The target, a putative 5'(3')-deoxyribonucleotidase: MTRQRIAIDMDEVLADTLGAVVKAVNERADLNIKMESLNGKKLKHMIPEHEGLVMDILKEPGFFRNLDVMPHAQEVVKQLNEHYDIYIATAAMDVPTSFHDKYEWLLEYFPFLDPQHFVFCGRKNIILADYLIDDNPKQLEIFEGKSIMFTASHNVNEHRFERVSGWRDVKNYFNSIEK

The starting design, a 94-residue minibinder: GYKFRVRIGEKEIKRLYKVLEKKTKKLKKVIEKLEKGGLSDEEEKRVIMEGQDIMSDIEDIFFQIRSEENNPLYIKLKKIYLELAVKFGKLLQQ

Structure prediction before any mutation:
């Protein structure tokens, strides 16, 4: 019996990208955007006049390299890796300068994962996996396996998918379906 | 050897301009609903979600036809979209 495959998104699932972007935007544009104000909203849609600044931040060498790891992500992914084949799938085509930083970030914080399973892509439905854990409803709706929505500020009003609120919930989900 | 890199043909570009115009009209209606008010909390959340989905679709189309960036129609539609996007963003900030 072959091991099942779990594809896991990086941004907003393993890495606190939004927090880092909001902090940098607030500092550079002298804004006071609160994380709470982003419930059900995307930052790019709240401040479209600052799109250039946001893209500049995302393109800076080191921005993705220095992101914080989401709570409990390392522990839970390591445990899942004992029973599942883990793939990291990141939609990075809008910011191709991020590829090297994201690769090195994954090596540092998830050294138990196989880098041959890192996928830098656009549309994730090309990934043959049993599960996709992602914050983005557009990726989840086209995925042919089981879609699991990782809670993020922009998706709090989405109801189409199985939802997890954090890595402890992910752990509970996979424990409940048994190996 | 010679490599020809045509990503998108004229017929598909013409079709995408029509889709872009259609989605722009839908975005205008979303903005009108939010400006008019009188929506329940749940209705407002759904209208905001719809608006954000339309905006994402529009941005994807502009990326797909980016070879058209100097075409007057592309420039016109992009300008209209950016004006609507700013309007929508102000509504989200209320």

The site centred on the target's stretch from Gly40 to Glu49, where loops flank a helical segment carrying His45 and Met46. The binder's second and third helices both lay against this stretch, and the second also reached target Lys138 and Asn157. All structures and outcomes here were computed, and none was measured at the bench.

## Candidate 1: Gln52→Arg

In the prediction, the binder mutation Gln52→Arg seemed to hurt binding. On helix 2, the glutamine had hydrogen-bonded to target His45 and the backbone of Gly40 and Lys42, while resting against Lys41. Arginine kept no lasting contact, and the binder sat differently. A longer, positive side chain probably suited this lysine-rich spot poorly, and Gln52 stayed.

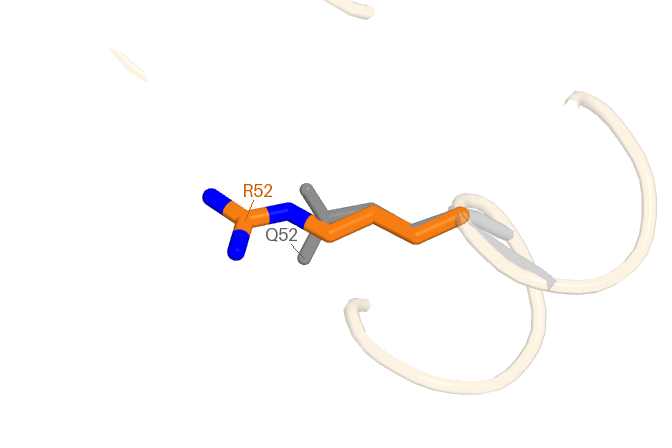
Gln52→Arg, with the old binder overlaid on the new pose, the old side chain gray and the new orange; target residues, blue elsewhere, are too distant to appear. These views use one predicted model apiece and draw its polar contacts as dashes; the description keeps to bonds found in a majority of the models.

## Candidate 2: Gln52→Asp/Val86→Ser

The Gln52→Asp/Val86→Ser variant was predicted to bind far less strongly and was dropped. It could not be placed reliably on the target. Aspartate is shorter than glutamine and lacks its hydrogen-bond donor, while serine replaced a helix 3 valine that had grazed target Pro48. Either mutation could have been responsible.

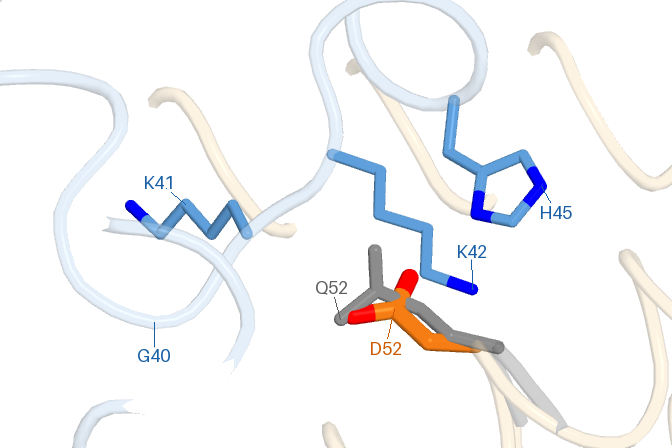
Gln52→Asp beside target Gly40, Lys41, Lys42 and His45.

## Candidate 3: Leu82→Tyr

The computed affinity with Leu82→Tyr exceeded that of the starting design. Leucine, on helix 3, had made no consistent contact, whereas the longer tyrosine lay against target Glu49, though that contact need not have been the cause of the gain. The mutation was carried forward.

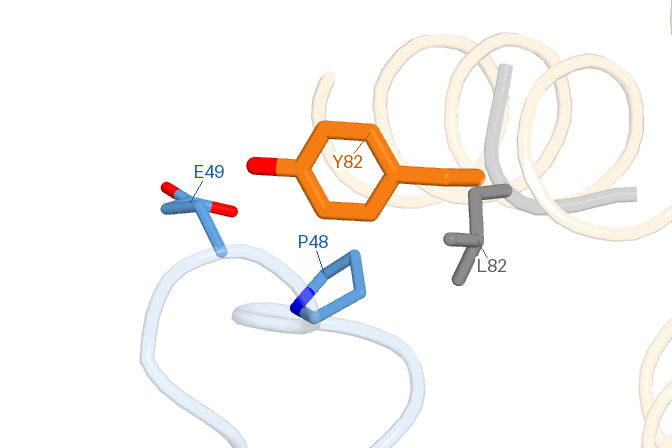
Leu82→Tyr with target Pro48 and Glu49.

## Candidate 4: Gly89→Tyr

The Gly89→Tyr change hurt predicted binding badly and was discarded. This helix 3 glycine had just brushed target His45 and Met46, and with tyrosine no convincing complex emerged. The helix probably passed too close to the target to admit a ring.

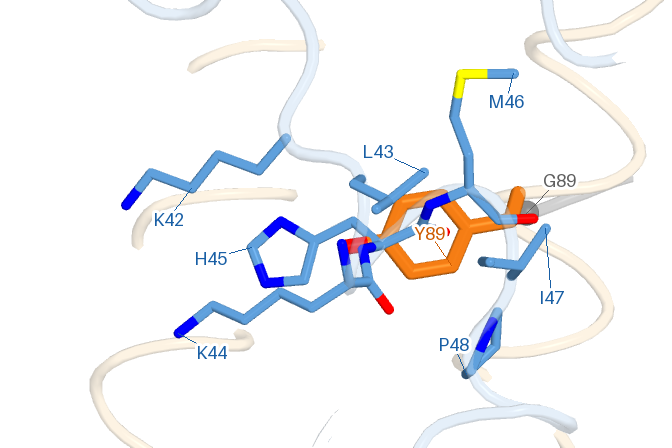
Gly89→Tyr, overlaid on the earlier pose, with target residues Lys42 through Pro48.

## Candidate 5: Tyr82→Ala

Relative to the best design so far, Tyr82→Ala made the modelled interaction neither clearly stronger nor weaker. The contact with target Glu49 vanished, but binder Met49 now met target Glu158, and binder Asp53 formed a salt bridge with target Lys138. Either these compensated or the ring had contributed little. Tyr82 was retained.

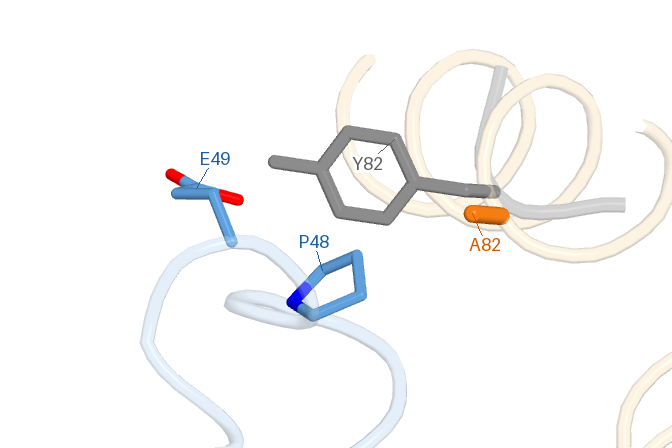
Tyr82→Ala with target Pro48 and Glu49.

## Candidate 6: Lys45→Arg/Gln52→His

Between the Lys45→Arg/Gln52→His variant and the best design so far, the latter was by far the better predicted binder, and it stayed. Binder Lys45, on helix 2, had leaned on target Asn157, but the variant had no dependable placement. Histidine's rigid ring may have missed glutamine's hydrogen bonds to the target backbone, although the arginine could also have mattered.

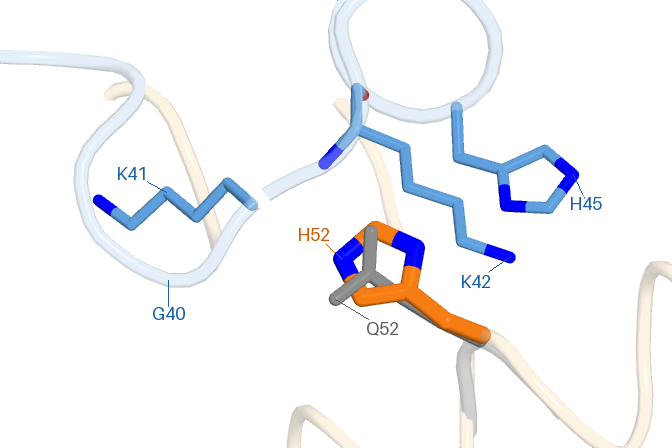
Gln52→His beside target Gly40, Lys41, Lys42 and His45.

## Candidate 7: Gly89→Phe

Gly89→Phe appeared to damage computed binding severely, so glycine remained. Its light contact with target His45 and Met46 gave way to an uncertain docking. Phenylalanine is tyrosine without the hydroxyl, so their shared outcome pointed to the bulk of the ring.

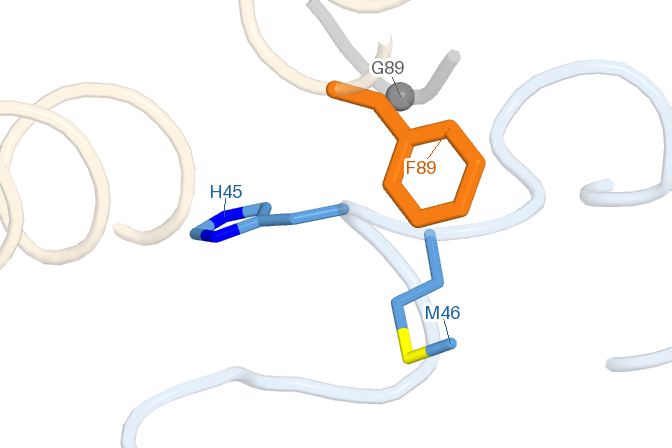
Gly89→Phe with target His45 and Met46.

## Candidate 8: Met55→Asn

The Met55→Asn variant was expected to bind much less strongly and was set aside. Methionine had extended from helix 2 to lie against target His45, and with asparagine the binder found no definite position. A short, polar amide was presumably a poor substitute for a flexible, nonpolar cover over that ring.

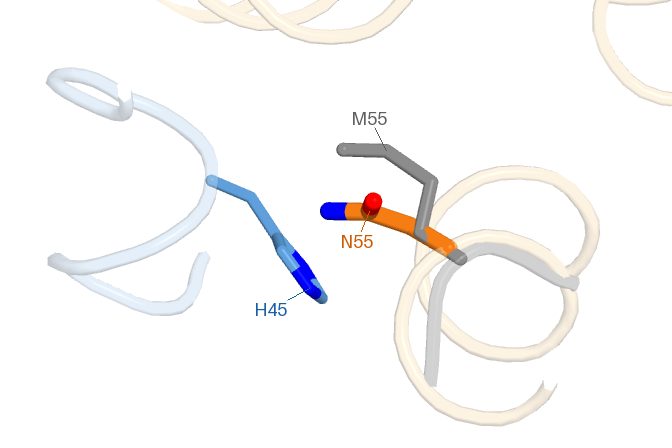
Met55→Asn, overlaid on the earlier pose, with target His45.

## Candidate 9: Ile48→Phe/Leu92→Tyr

Predicted affinity with Ile48→Phe/Leu92→Tyr fell far short of the best design so far, and neither mutation was kept. Ile48 on helix 2 had skimmed target Gly40. Leu92 on helix 3 had nestled among target Lys41, His45 and Met46, its backbone hydrogen-bonded to Lys41. No reliable complex formed, perhaps because one or both rings crowded this region.

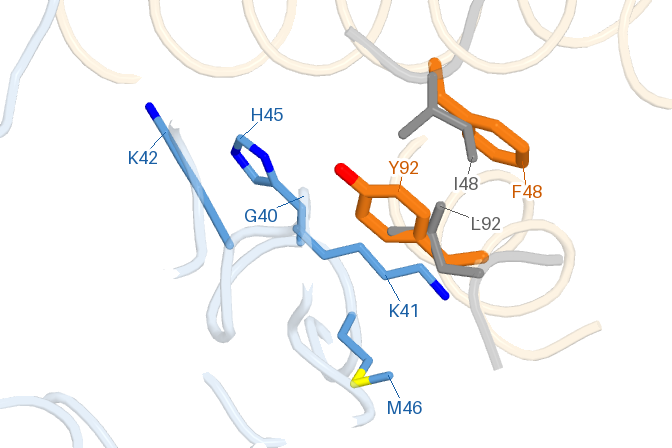
Ile48→Phe/Leu92→Tyr with target Gly40, Lys41, Lys42, His45 and Met46.

## Candidate 10: Ala85→Met

The Ala85→Met change sharply weakened modelled binding and was rejected. Alanine's methyl group, on helix 3, had sat against target Pro48, whereas methionine left the binding mode unresolved. There was probably too little room for a long side chain.

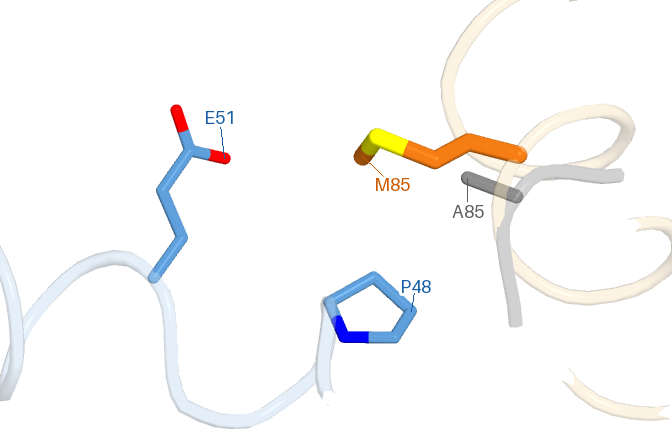
Ala85→Met with target Pro48 and Glu51.

## Candidate 11: Asp57→Glu

Compared with the best design so far, Asp57→Glu made the predicted interaction weaker. The helix 2 aspartate had formed a salt bridge with target Lys138, but glutamate held no stable contact. Since the charge was unchanged, the extra methylene likely put the carboxylate out of position. Asp57 stayed.

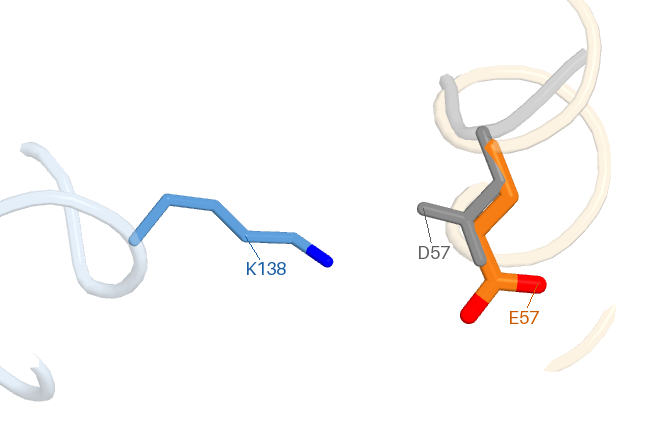
Asp57→Glu with target Lys138.

## Candidate 12: Asp53→Ser

Of the Asp53→Ser variant and the best design so far, the better predicted binder was the variant, which was carried forward. Aspartate had lacked a consistent partner in that design, whereas serine hydrogen-bonded to target Lys138. Binder Gln93 also settled against target Met46. With binder Asp57, a turn along helix 2, already pairing with the lysine, a small neutral group may have fitted better than another acid.

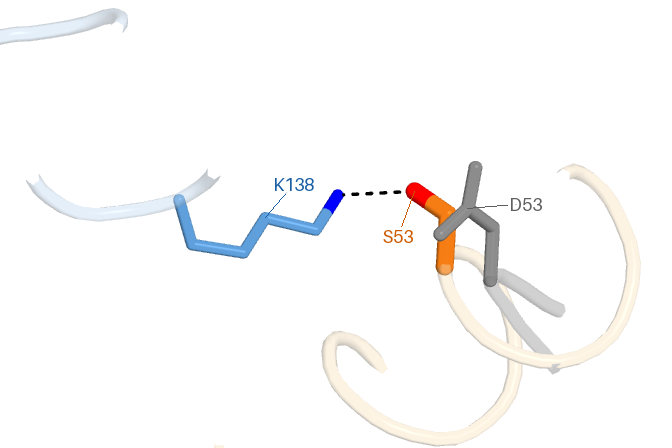
Asp53→Ser with target Lys138.

## Candidate 13: Phe63→Val

Phe63→Val looked very harmful to predicted binding and was not kept. The phenyl ring on helix 2 had rested on target loop residues Met93 and Asp94, while valine scarcely reached Asp94. Binder Lys45 also lost target Asn157, and binder Gln52 lost its bonds to the target backbone, suggesting that the ring helped seat the whole helix.

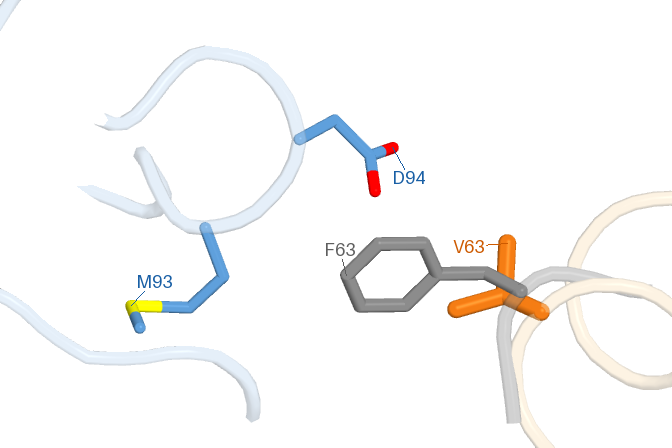
Phe63→Val with target Met93 and Asp94.

## Candidate 14: Phe63→Pro/Leu92→Pro

The Phe63→Pro/Leu92→Pro variant was computed to bind far more weakly and was dropped. It had no trustworthy placement, having given up the ring against target Met93 and Asp94 and the leucine against target Lys41, His45 and Met46. Proline also disrupts helical hydrogen bonding, so lost contacts or distortion at either position could have been responsible.

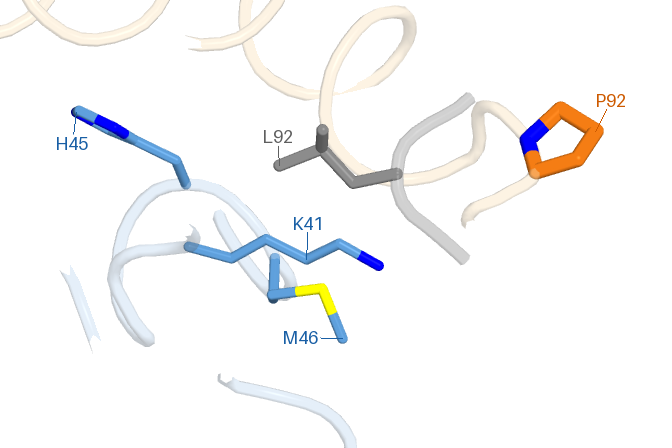
Leu92→Pro, overlaid on the earlier pose, with target Lys41, His45 and Met46.

## Candidate 15: Phe63→Leu/Ala85→Gly

Modelled affinity with Phe63→Leu/Ala85→Gly trailed far behind that of the best design so far, which was retained. No clear docking emerged. Leucine offered no flat aromatic face to target Met93 and Asp94, while glycine removed the methyl beside target Pro48 and may have loosened helix 3. Their effects could not be separated.

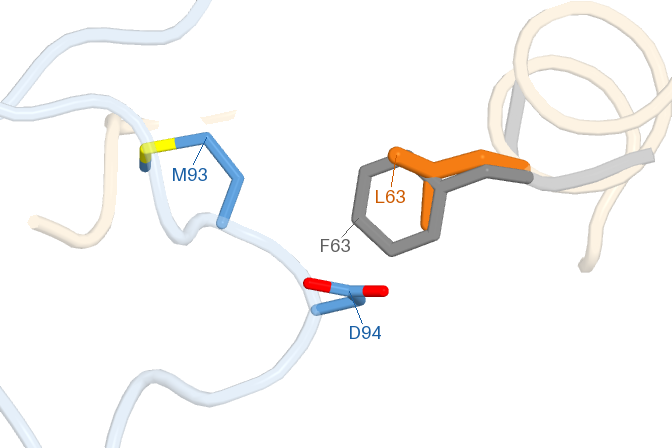
Phe63→Leu, overlaid on the earlier pose, with target Met93 and Asp94.

## Candidate 16: Ser56→Asp/Val86→Met

The Ser56→Asp/Val86→Met change helped predicted binding, and both mutations were carried forward. On helix 2, serine had hydrogen-bonded to target Lys42, while aspartate formed salt bridges with Lys42 and Lys44 and a hydrogen bond to His45. On helix 3, methionine lay against target Pro48 and Glu49, where valine had only grazed Pro48.

The backbone of binder Ser53 also gained a hydrogen bond to target Lys138. In exchange, binder Glu59 lost its hydrogen bond to target His45, and binder Ala85 and Gln93 lost their packing against target Pro48 and Met46, respectively. Charge pairing and longer nonpolar reach were both plausible causes, but neither mutation was tested alone.

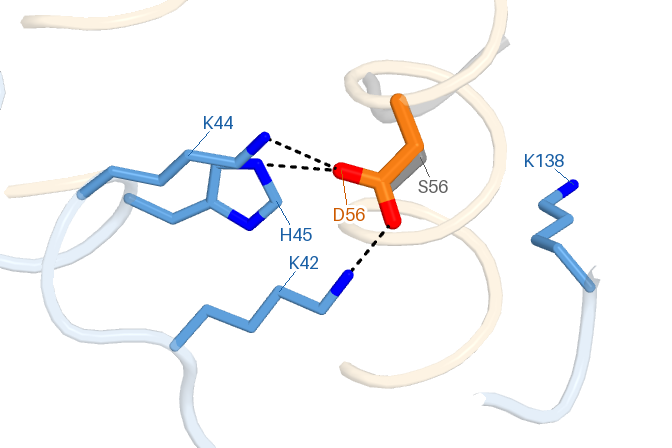
Ser56→Asp with target Lys42, Lys44, His45 and Lys138.

## Candidate 17: Lys3→Glu

Relative to the best design so far, Lys3→Glu left the computed interaction about as strong. Neither residue at this binder loop position engaged the target, which probably explained why reversing the charge mattered so little. Lys3 stayed.

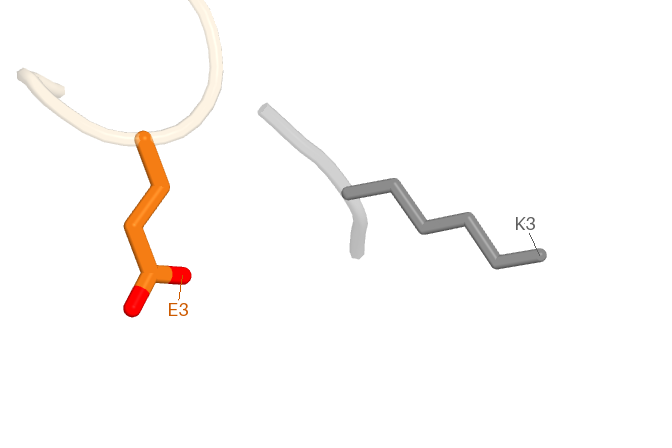
Lys3→Glu, with the old binder overlaid on the new pose and no target residue near enough to draw.

## The final design and what the target wants

The best design overall was candidate 16: GYKFRVRIGEKEIKRLYKVLEKKTKKLKKVIEKLEKGGLSDEEEKRVIMEGQSIMDDIEDIFFQIRSEENNPLYIKLKKIYYELAMKFGKLLQQ

It carried Asp53→Ser/Ser56→Asp/Leu82→Tyr/Val86→Met and was predicted to bind far better than the start, with a confidently modelled interface.

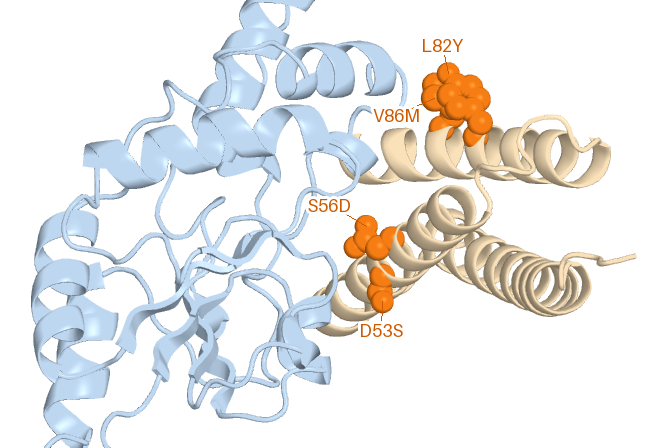
The final complex, with the target pale blue, the binder pale orange and side chains that differ from the start as orange spheres.

The predictions favored a binder whose second helix met the target's positive charges with well-placed acids: Asp56 for target Lys42 and Lys44, Asp57 for Lys138, Glu59 for Lys44 and Asp60 for Arg123. Geometry seemed to count alongside charge, since binder position 57 preferred aspartate to glutamate and position 53 preferred serine to aspartate. At binder position 52, they favored a glutamine able to hydrogen-bond to the target backbone.

They also favored nonpolar cover, with binder Met55, Phe88 and Leu92 around target His45 and an aromatic Phe63 against target Met93 and Asp94. Binder Met86 reached target Pro48 and Glu49, though its own contribution was unknown, and binder position 82 accepted tyrosine or alanine about equally. The binder changes to avoid were rings at Gly89, a long side chain at Ala85, replacing Gln52, shrinking Phe63, a short polar residue at Met55 and, probably, proline within either contacting helix.